How can a small helical protein cover a greasy surface while also satisfying the charges around its edge? That is the problem posed by this site on an AcrR family transcriptional regulator from Spirosomataceae, where helices present aromatic and aliphatic side chains alongside acidic and basic ones. Nothing here is measured in a laboratory: both the structures and the effects on binding are a model's predictions.

Target sequence: MKSKQIHIIEKAMSLFAKQGIKAVTMDEISIKCELSKKTIYEYFINKSALVENVVKHLLSETERYIRVCPSISPNAISEIRYYFQYLEVNVLAISPMFYHDLMQYNSAYQLLLQFTDEKIYAFLMQNIIRGQTENIYRSNTELIIKVHIWFIKKMMSDVSFQVEVDRINFFSCSNDAFLRSLLNNNGQKMALKKDVF

Starting binder, an 85-residue minibinder: MEEEEEEEEEKEILLEHLINLVWNLAKRKGVPESEGEEFMKYARKKAKDPFLSIFSSGLSNWKRFMKFLYKLIEEFQKEKEKEKK

A model of the two together, with the target as the first chain:
Amino acid sequence: MKSKQIHIIEKAMSLFAKQGIKAVTMDEISIKCELSKKTIYEYFINKSALVENVVKHLLSETERYIRVCPSISPNAISEIRYYFQYLEVNVLAISPMFYHDLMQYNSAYQLLLQFTDEKIYAFLMQNIIRGQTENIYRSNTELIIKVHIWFIKKMMSDVSFQVEVDRINFFSCSNDAFLRSLLNNNGQKMALKKDVF
Amino acid sequence: MEEEEEEEEEKEILLEHLINLVWNLAKRKGVPESEGEEFMKYARKKAKDPFLSIFSSGLSNWKRFMKFLYKLIEEFQKEKEKEKK
């Protein structure tokens, strides 16, 4: 059973994902939720509190996915490709204006940065260990994880990627280069055979 | 000794990574696949020091980094246009 709190978070997220945060008023959220502003304020003291909880929800869904991703993936290459697909569909599909506006909501923005630096980083390190154990990844690749994390953080919020095609194209190009940098000779052969492109 | 060899290998892997990135971008900007080996040699020559400094110099300006990537592609394309004349 969905709580009213979750209902408000999901409706607010749907508006923020399209328009960014600044452009969406509490009035618009109340209309979308089919609830009074009074009711919304009973759950969230202000817009900043709602924004923080929207971000927590997004990060919770992402953490759930990366937790199960290894078990549903036949190998390290498939695992990281599933991760790339998840980010493209569920994170980069959200308007860059959302992430740009988020920088003005310091507590919520810090949650996003901390999650990326800690949870995403840990997921990628485990993927590297898995691929090395499977003898499809090379060694000495930890530095490029840090570069990938840096790219992700910048690419999400940089509105200079005004055309979504450019942002998605850069993400795709970066992901391909990142995977290729992980692969040993065995992994390169496996990636070509399993390439869905 | 081993630590120095591992550091150099890690730097080479970083360079390979960033060269592959800029090549992927170049393809999307219209550089034909047939020019790939030439592009990779060009990019490695022009970008080695800037790319290797990405973590050591604290490359802090994302816009400058992105401008460098596209400038590298643009300059290669200009050189190929001159060769057609």

Each variant is compared with the current lead, the best design up to that point. Edits are always to the binder, and every residue numbered above 85 belongs to the target.

## Variant 1: L21M and W62R

What follows from L21M in helix 1 and W62R in helix 3?

Result: The variant is far less likely to bind, by the model, which cannot place it reliably. In the starting binder, L21 rests against target F151, F170, C173 and S174. W62 lies among target W150, F151, K154, F161 and F170 and hydrogen-bonds to D158. Arginine would bring a charge into that largely aromatic pocket, a plausible cause of the loss, although L21M may contribute.

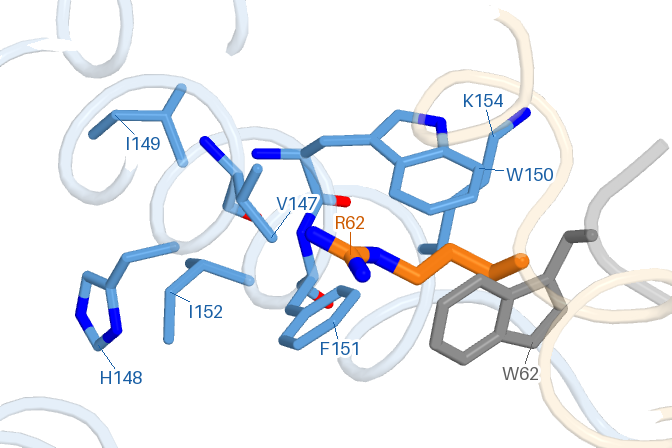
W62R laid onto the earlier design's pose, with the old side chain gray, the new one orange, and target residues including W150, F151 and K154 blue. The close-ups each come from a single predicted structure, whose polar contacts are dashed; the text counts only contacts that most of the models share.

## Variant 2: L14K and L59W

How does the binder fare with L14K in helix 1 and L59W in a loop?

Result: The pair is predicted to be severely damaging, and no dependable complex emerges. Binder L14 normally leans on target L143, while L59 only grazes target W150. Lysine probably suits the nonpolar contact poorly, but its effect cannot be separated from that of the bulkier loop residue.

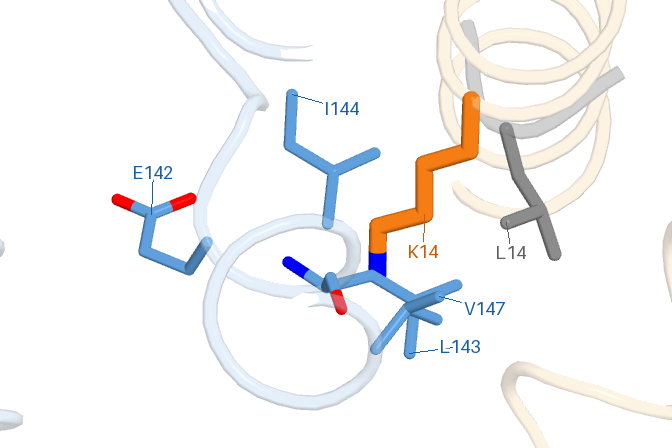
L14K laid onto the earlier design's pose, beside target E142, L143, I144 and V147.

## Variant 3: L21D and L59I

What happens when L21D accompanies L59I?

Result: The calculation strongly disfavors this variant and leaves its position on the target uncertain. Aspartate would put a negative charge where binder L21 meets target F151 and F170, and stripping water from a carboxylate is costly. That seems a likelier cause than the modest loop change near target W150.

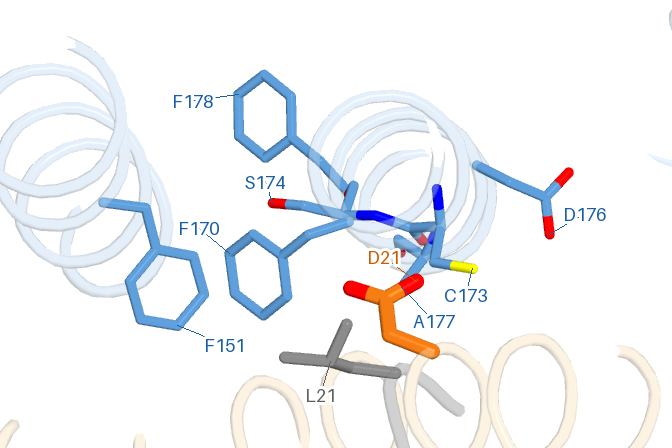
L21D laid onto the earlier design's pose, among target F151, F170, C173 and S174.

## Variant 4: N20Q and Y70F

What is the effect of N20Q in helix 1 with Y70F in helix 3?

Result: These edits are predicted to strengthen binding, and the variant becomes the current lead. Binder N20 touches target A177; glutamine, one methylene longer, keeps that contact and also reaches target R180. Binder position 70 makes no lasting contact with or without its hydroxyl. The added reach may explain the gain, but neither edit is tested alone.

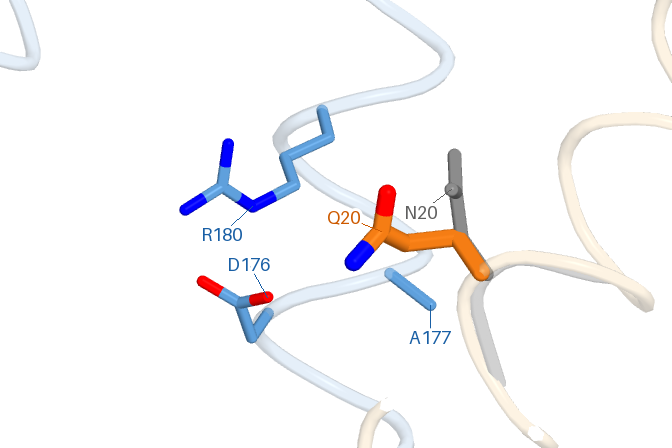
N20Q with target D176, A177 and R180.

## Variant 5: L21F and L25Y

How do L21F and L25Y, both in helix 1, compare with the leucines?

Result: The variant is far inferior by the score. Binder F21 keeps the leucine's partners, while Y25 retains target C173 and trades F170 for V165. Further along the helix, binder I13 loses target R138, and H17 loses its hydrogen bond to the A177 backbone and its packing against S181. These distant losses suggest that the larger rings disturb how the helix sits.

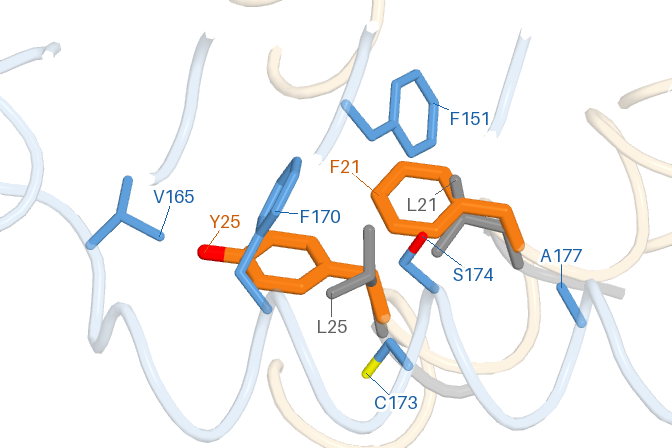
L21F and L25Y with target F151, V165, F170 and C173.

## Variant 6: E6Y and I13T

What do E6Y and I13T do near the start of helix 1?

Result: They are predicted to weaken binding greatly. Binder I13 spans target R138, N140 and I144, whereas the smaller, more polar threonine keeps only I144. Binder Y6 settles against N140 and F70 picks up target E164, but these additions apparently fail to replace the coverage that isoleucine provides.

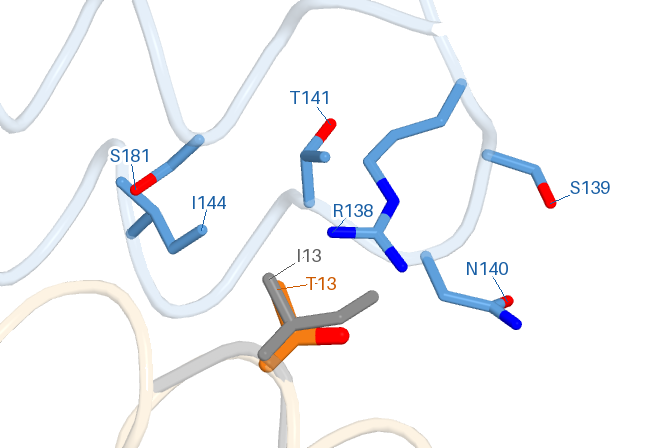
I13T with target R138, N140, T141 and I144.

## Variant 7: L59F and M66V

Where do L59F in the loop and M66V in helix 3 leave the design?

Result: The calculation favors the pair, and both edits join the current lead. Binder F59 lies against target W150, as the leucine does in the preceding lead. V66 keeps target F161 but releases F170. Nearby, binder L69 gains F170 and W62 gains target M155, while L21 loses F170 and R28 loses a hydrogen bond to target S172. The benefit could come from aromatic contact with W150, from repacking around helix 3, or from both.

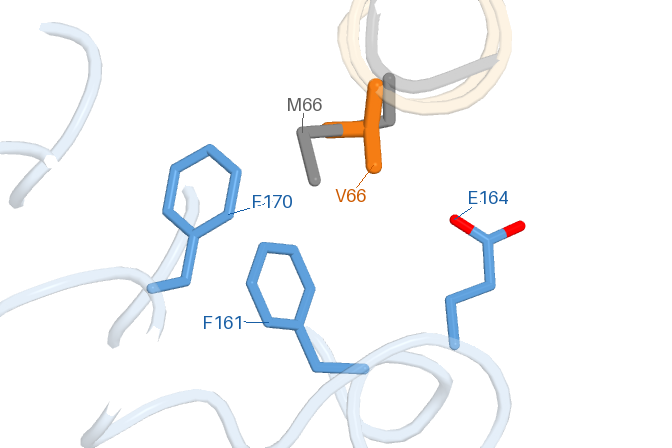
M66V with target F161, E164 and F170.

## Variant 8: N24D and F55Y

What comes of pairing N24D in helix 1 with F55Y in helix 2?

Result: By the model, binding becomes much less likely. Binder N24 hydrogen-bonds to target D176 and the backbone of C173. Aspartate lacks the amide donor, loses both bonds and places its charge near D176, which probably outweighs its new salt bridge to target R180. Binder Y55 contacts target L143 more closely than F55 does, though its hydroxyl may carry a cost too.

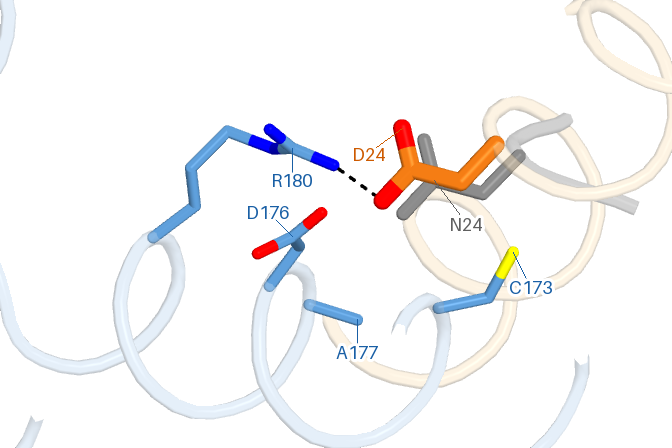
N24D with target C173, D176, A177 and R180.

## Variant 9: L21I and F55H

How does the design respond to L21I with F55H?

Result: A large loss of binding is predicted, with no trustworthy arrangement of the chains. In the current lead, L21 fits against target F151, C173 and S174, and F55 just brushes target L143. Isoleucine branches closer to the backbone and may fit less well, while histidine adds polarity beside a nonpolar residue. Either could be responsible.

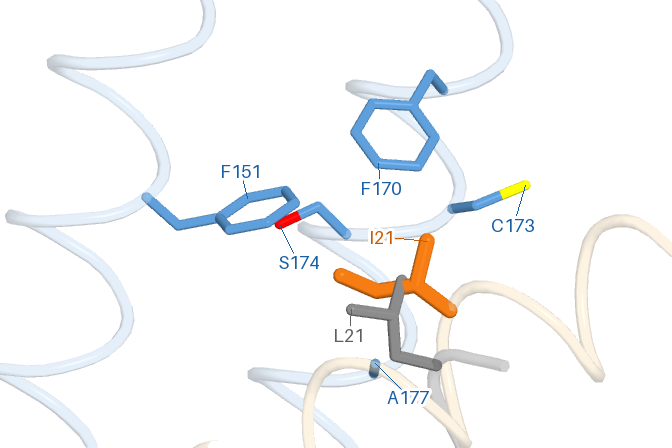
L21I with target F151, F170, C173 and S174.

## Variant 10: L14W and E16D

What if helix 1 carries L14W and E16D?

Result: The variant is heavily disfavored by the calculation, which finds no convincing way to seat it. Binder L14 contacts target L143, whereas E16 has no persistent partner in the current lead. Tryptophan may be too bulky here, and aspartate generally supports a helix less well than glutamate.

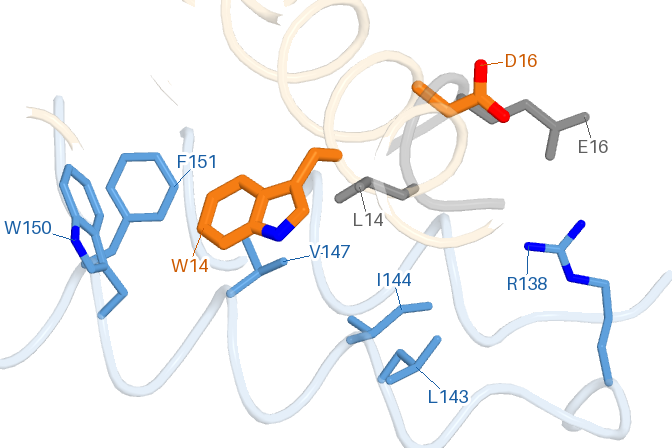
L14W and E16D with target R138, L143, I144 and V147.

## Variant 11: L14M and F65M

What changes with L14M in helix 1 and F65M in helix 3?

Result: This combination is predicted to be very damaging, and its bound geometry is unresolved. The edits replace the binder leucine beside target L143 and the ring against target W150 and F151. Methionine is also nonpolar, so greasiness alone seems insufficient; its flexible chain may hold these contacts less firmly.

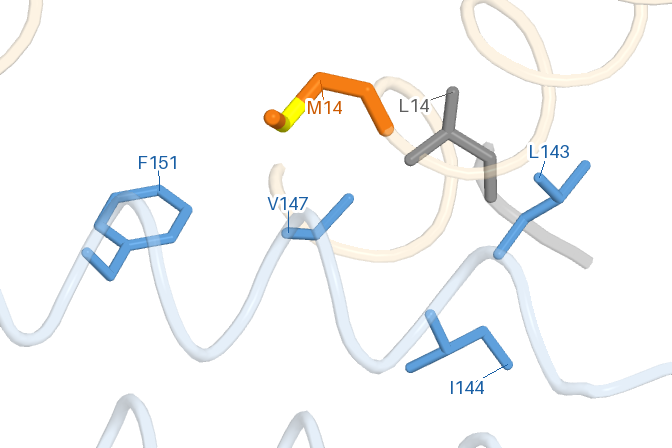
L14M with target L143, I144, V147 and F151.

## Variant 12: H17F and R28L

What is the outcome of H17F and R28L in helix 1?

Result: The edits are predicted to be advantageous, and the current lead takes both. Binder F17 gives up histidine's hydrogen bonds to target S181 and the A177 backbone, keeps I144, V147, A177 and F178, and adds F151. Binder L28 loses target N169, including a hydrogen bond, but stays against C173. Position 17 has mostly nonpolar surroundings, so a phenyl ring plausibly repays the lost bonds, although R28L may share the credit.

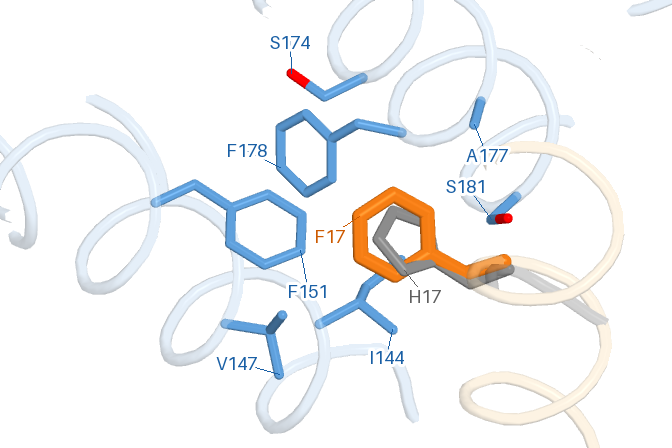
H17F with target I144, V147, F151, A177, F178 and S181.

## Variant 13: E6K and F68L

How does E6K in helix 1 perform alongside F68L in helix 3?

Result: The variant is about level by the score, so the current lead stands. Binder position 6 only skims target N140 with either charge, and position 68 has no stable target contact in either form. Both appear peripheral. A new backbone hydrogen bond from binder F59 to target W150 brings no evident advantage.

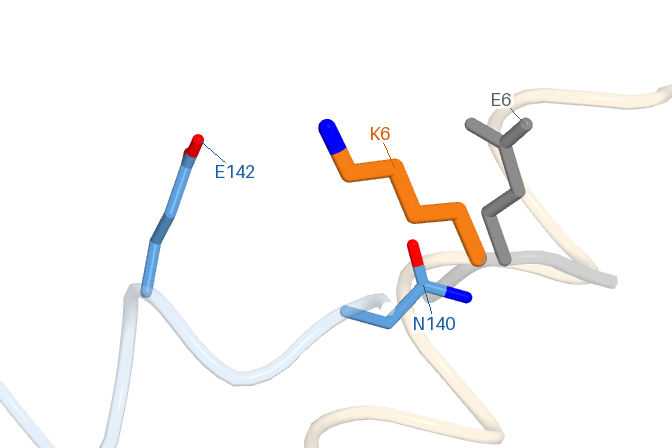
E6K with target N140 and E142.

## Variant 14: E10Q and V66I

What does the model make of E10Q in helix 1 and V66I in helix 3?

Result: They are predicted to be tolerated, without a gain, and are not kept. Binder Q10 loses glutamate's hydrogen bond to the target L143 backbone but still touches L143 and adds N140. I66 reaches target F170 as well as F161, while binder I13 and L14 lose target I144. The gains and losses may simply cancel.

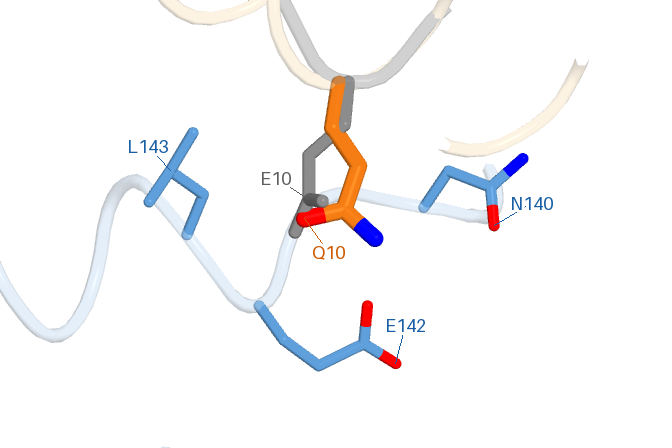
E10Q with target N140, E142 and L143.

## Variant 15: S60A and F65L

What follows from S60A in the loop with F65L in helix 3?

Result: Binding is about as likely as before, by the model, and the current lead is unchanged. Binder L65 keeps the ring's contacts with target W150 and F151, suggesting that aromaticity is dispensable here. Position 60 remains at the fringe of W150. Elsewhere, binder F70 gains target F170, while I13 and L14 lose some packing.

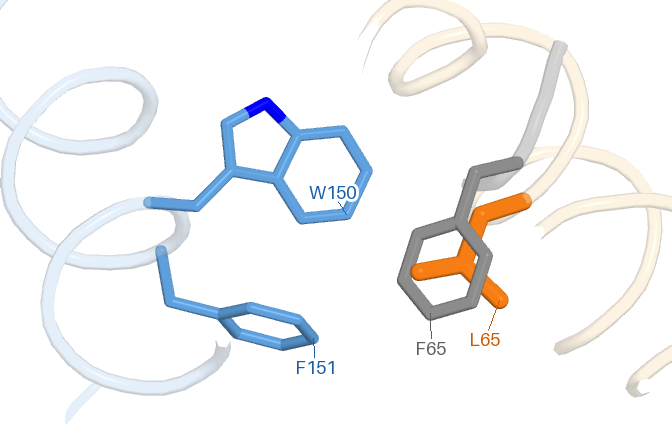
F65L with target W150 and F151.

## Variant 16: E6K and S60A

How do E6K and S60A behave together?

Result: The calculation has no clear preference, and neither edit is carried forward. Binder K6 now rests on target N140, while A60 drifts out of contact with target W150. Binder I54 takes over from F55 against W150, and E10 loses its hydrogen bond to target L143. These marginal contacts seem able to rearrange at little cost.

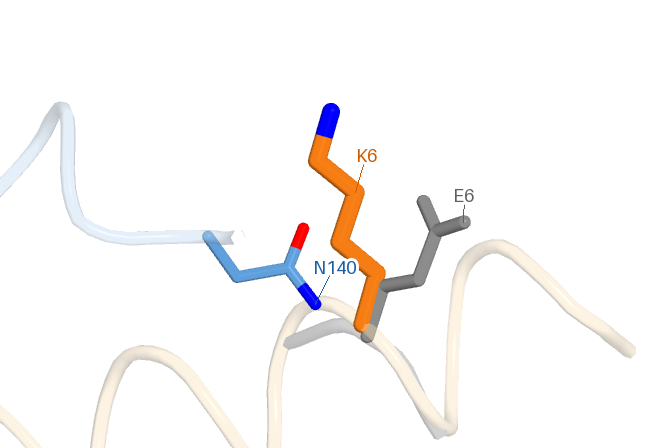
E6K with target N140.

## Variant 17: E6K and L14V

What happens when E6K is combined with L14V?

Result: Predicted binding is roughly unchanged, and the current lead stays. Binder V14 holds target L143 and exchanges I144 for V147, while K6 touches target N140. Binder F65 loses target W150 and V66 loses F161, with no clear net penalty. Set beside the lysine, tryptophan and methionine variants, this suggests that position 14 suits a compact, branched hydrophobe, though the partner edits and backgrounds differ.

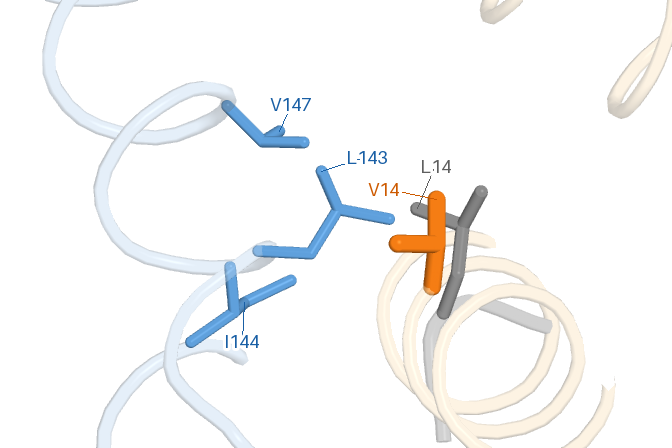
L14V with target L143, I144 and V147.

## Variant 18: S60A and V66L

What is the effect of S60A with V66L?

Result: By the score the variant is neither clearly superior nor inferior, and it is not adopted. Binder L66 adds target F170 to valine's contact with F161, and A60 hardly meets target W150. As with isoleucine, reaching F170 from position 66 brings no apparent benefit.

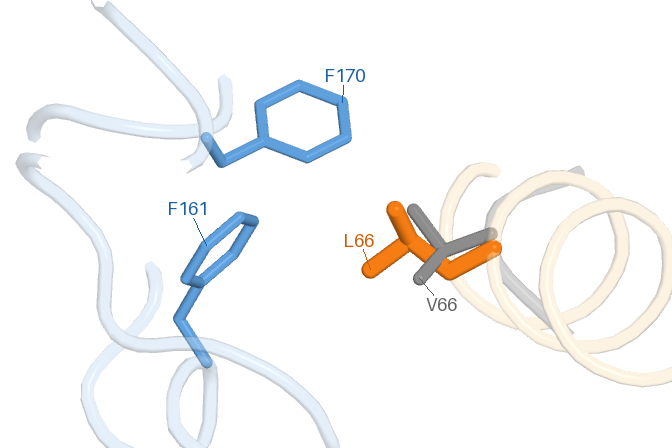
V66L with target F161 and F170.

## The final design

The best design overall is variant 12, which carries H17F, N20Q, R28L, L59F, M66V and Y70F. By the model, it is far more likely to bind than the starting binder, and its interface is predicted with confidence.

Final sequence: MEEEEEEEEEKEILLEFLIQLVWNLAKLKGVPESEGEEFMKYARKKAKDPFLSIFSSGFSNWKRFVKFLFKLIEEFQKEKEKEKK

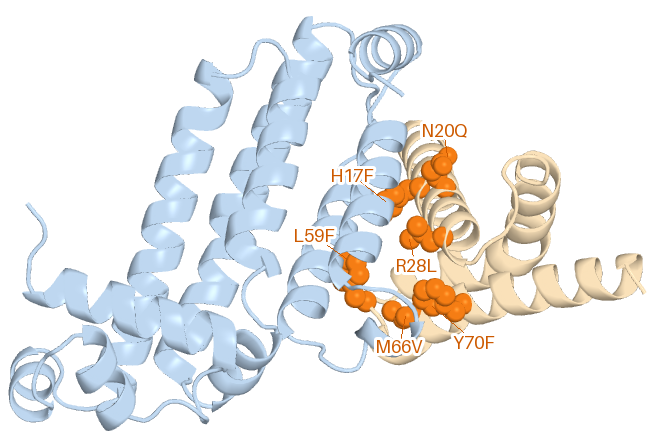
The whole final complex, with the target pale blue, the binder pale orange and the side chains that differ from the start as orange spheres.

## What this target wants from a binder

The predictions favor a closely fitted nonpolar stripe along binder helix 1: isoleucine at 13, leucine or valine at 14, phenylalanine at 17 among target I144, V147, F151 and F178, and leucines at 21, 25 and 28 around target C173. Opposite the target's aromatic cluster, they favor tryptophan at 62, which packs broadly and hydrogen-bonds to D158. It is supported by binder F55 and F59, phenylalanine or leucine at 65, and valine, isoleucine or leucine at 66.

At the polar edge, the favored binder has neutral amides, with Q20 reaching target R180 and N24 bonding to target D176 and C173. Binder E16 and K29 form salt bridges with target R138 and E164, respectively. Binder positions 6, 10, 60 and 68 appear to allow some freedom.

Because the edits come in pairs, these preferences are inferences. With that caution, the predictions argue against charge at binder positions 14, 21 and 62, an acid at 24, a small polar residue at 13, and large rings at 14, 21 and 25. Every variant that replaces L21 or F55 is strongly disfavored, as is the one with methionines at 14 and 65, so even conservative edits at these positions call for care.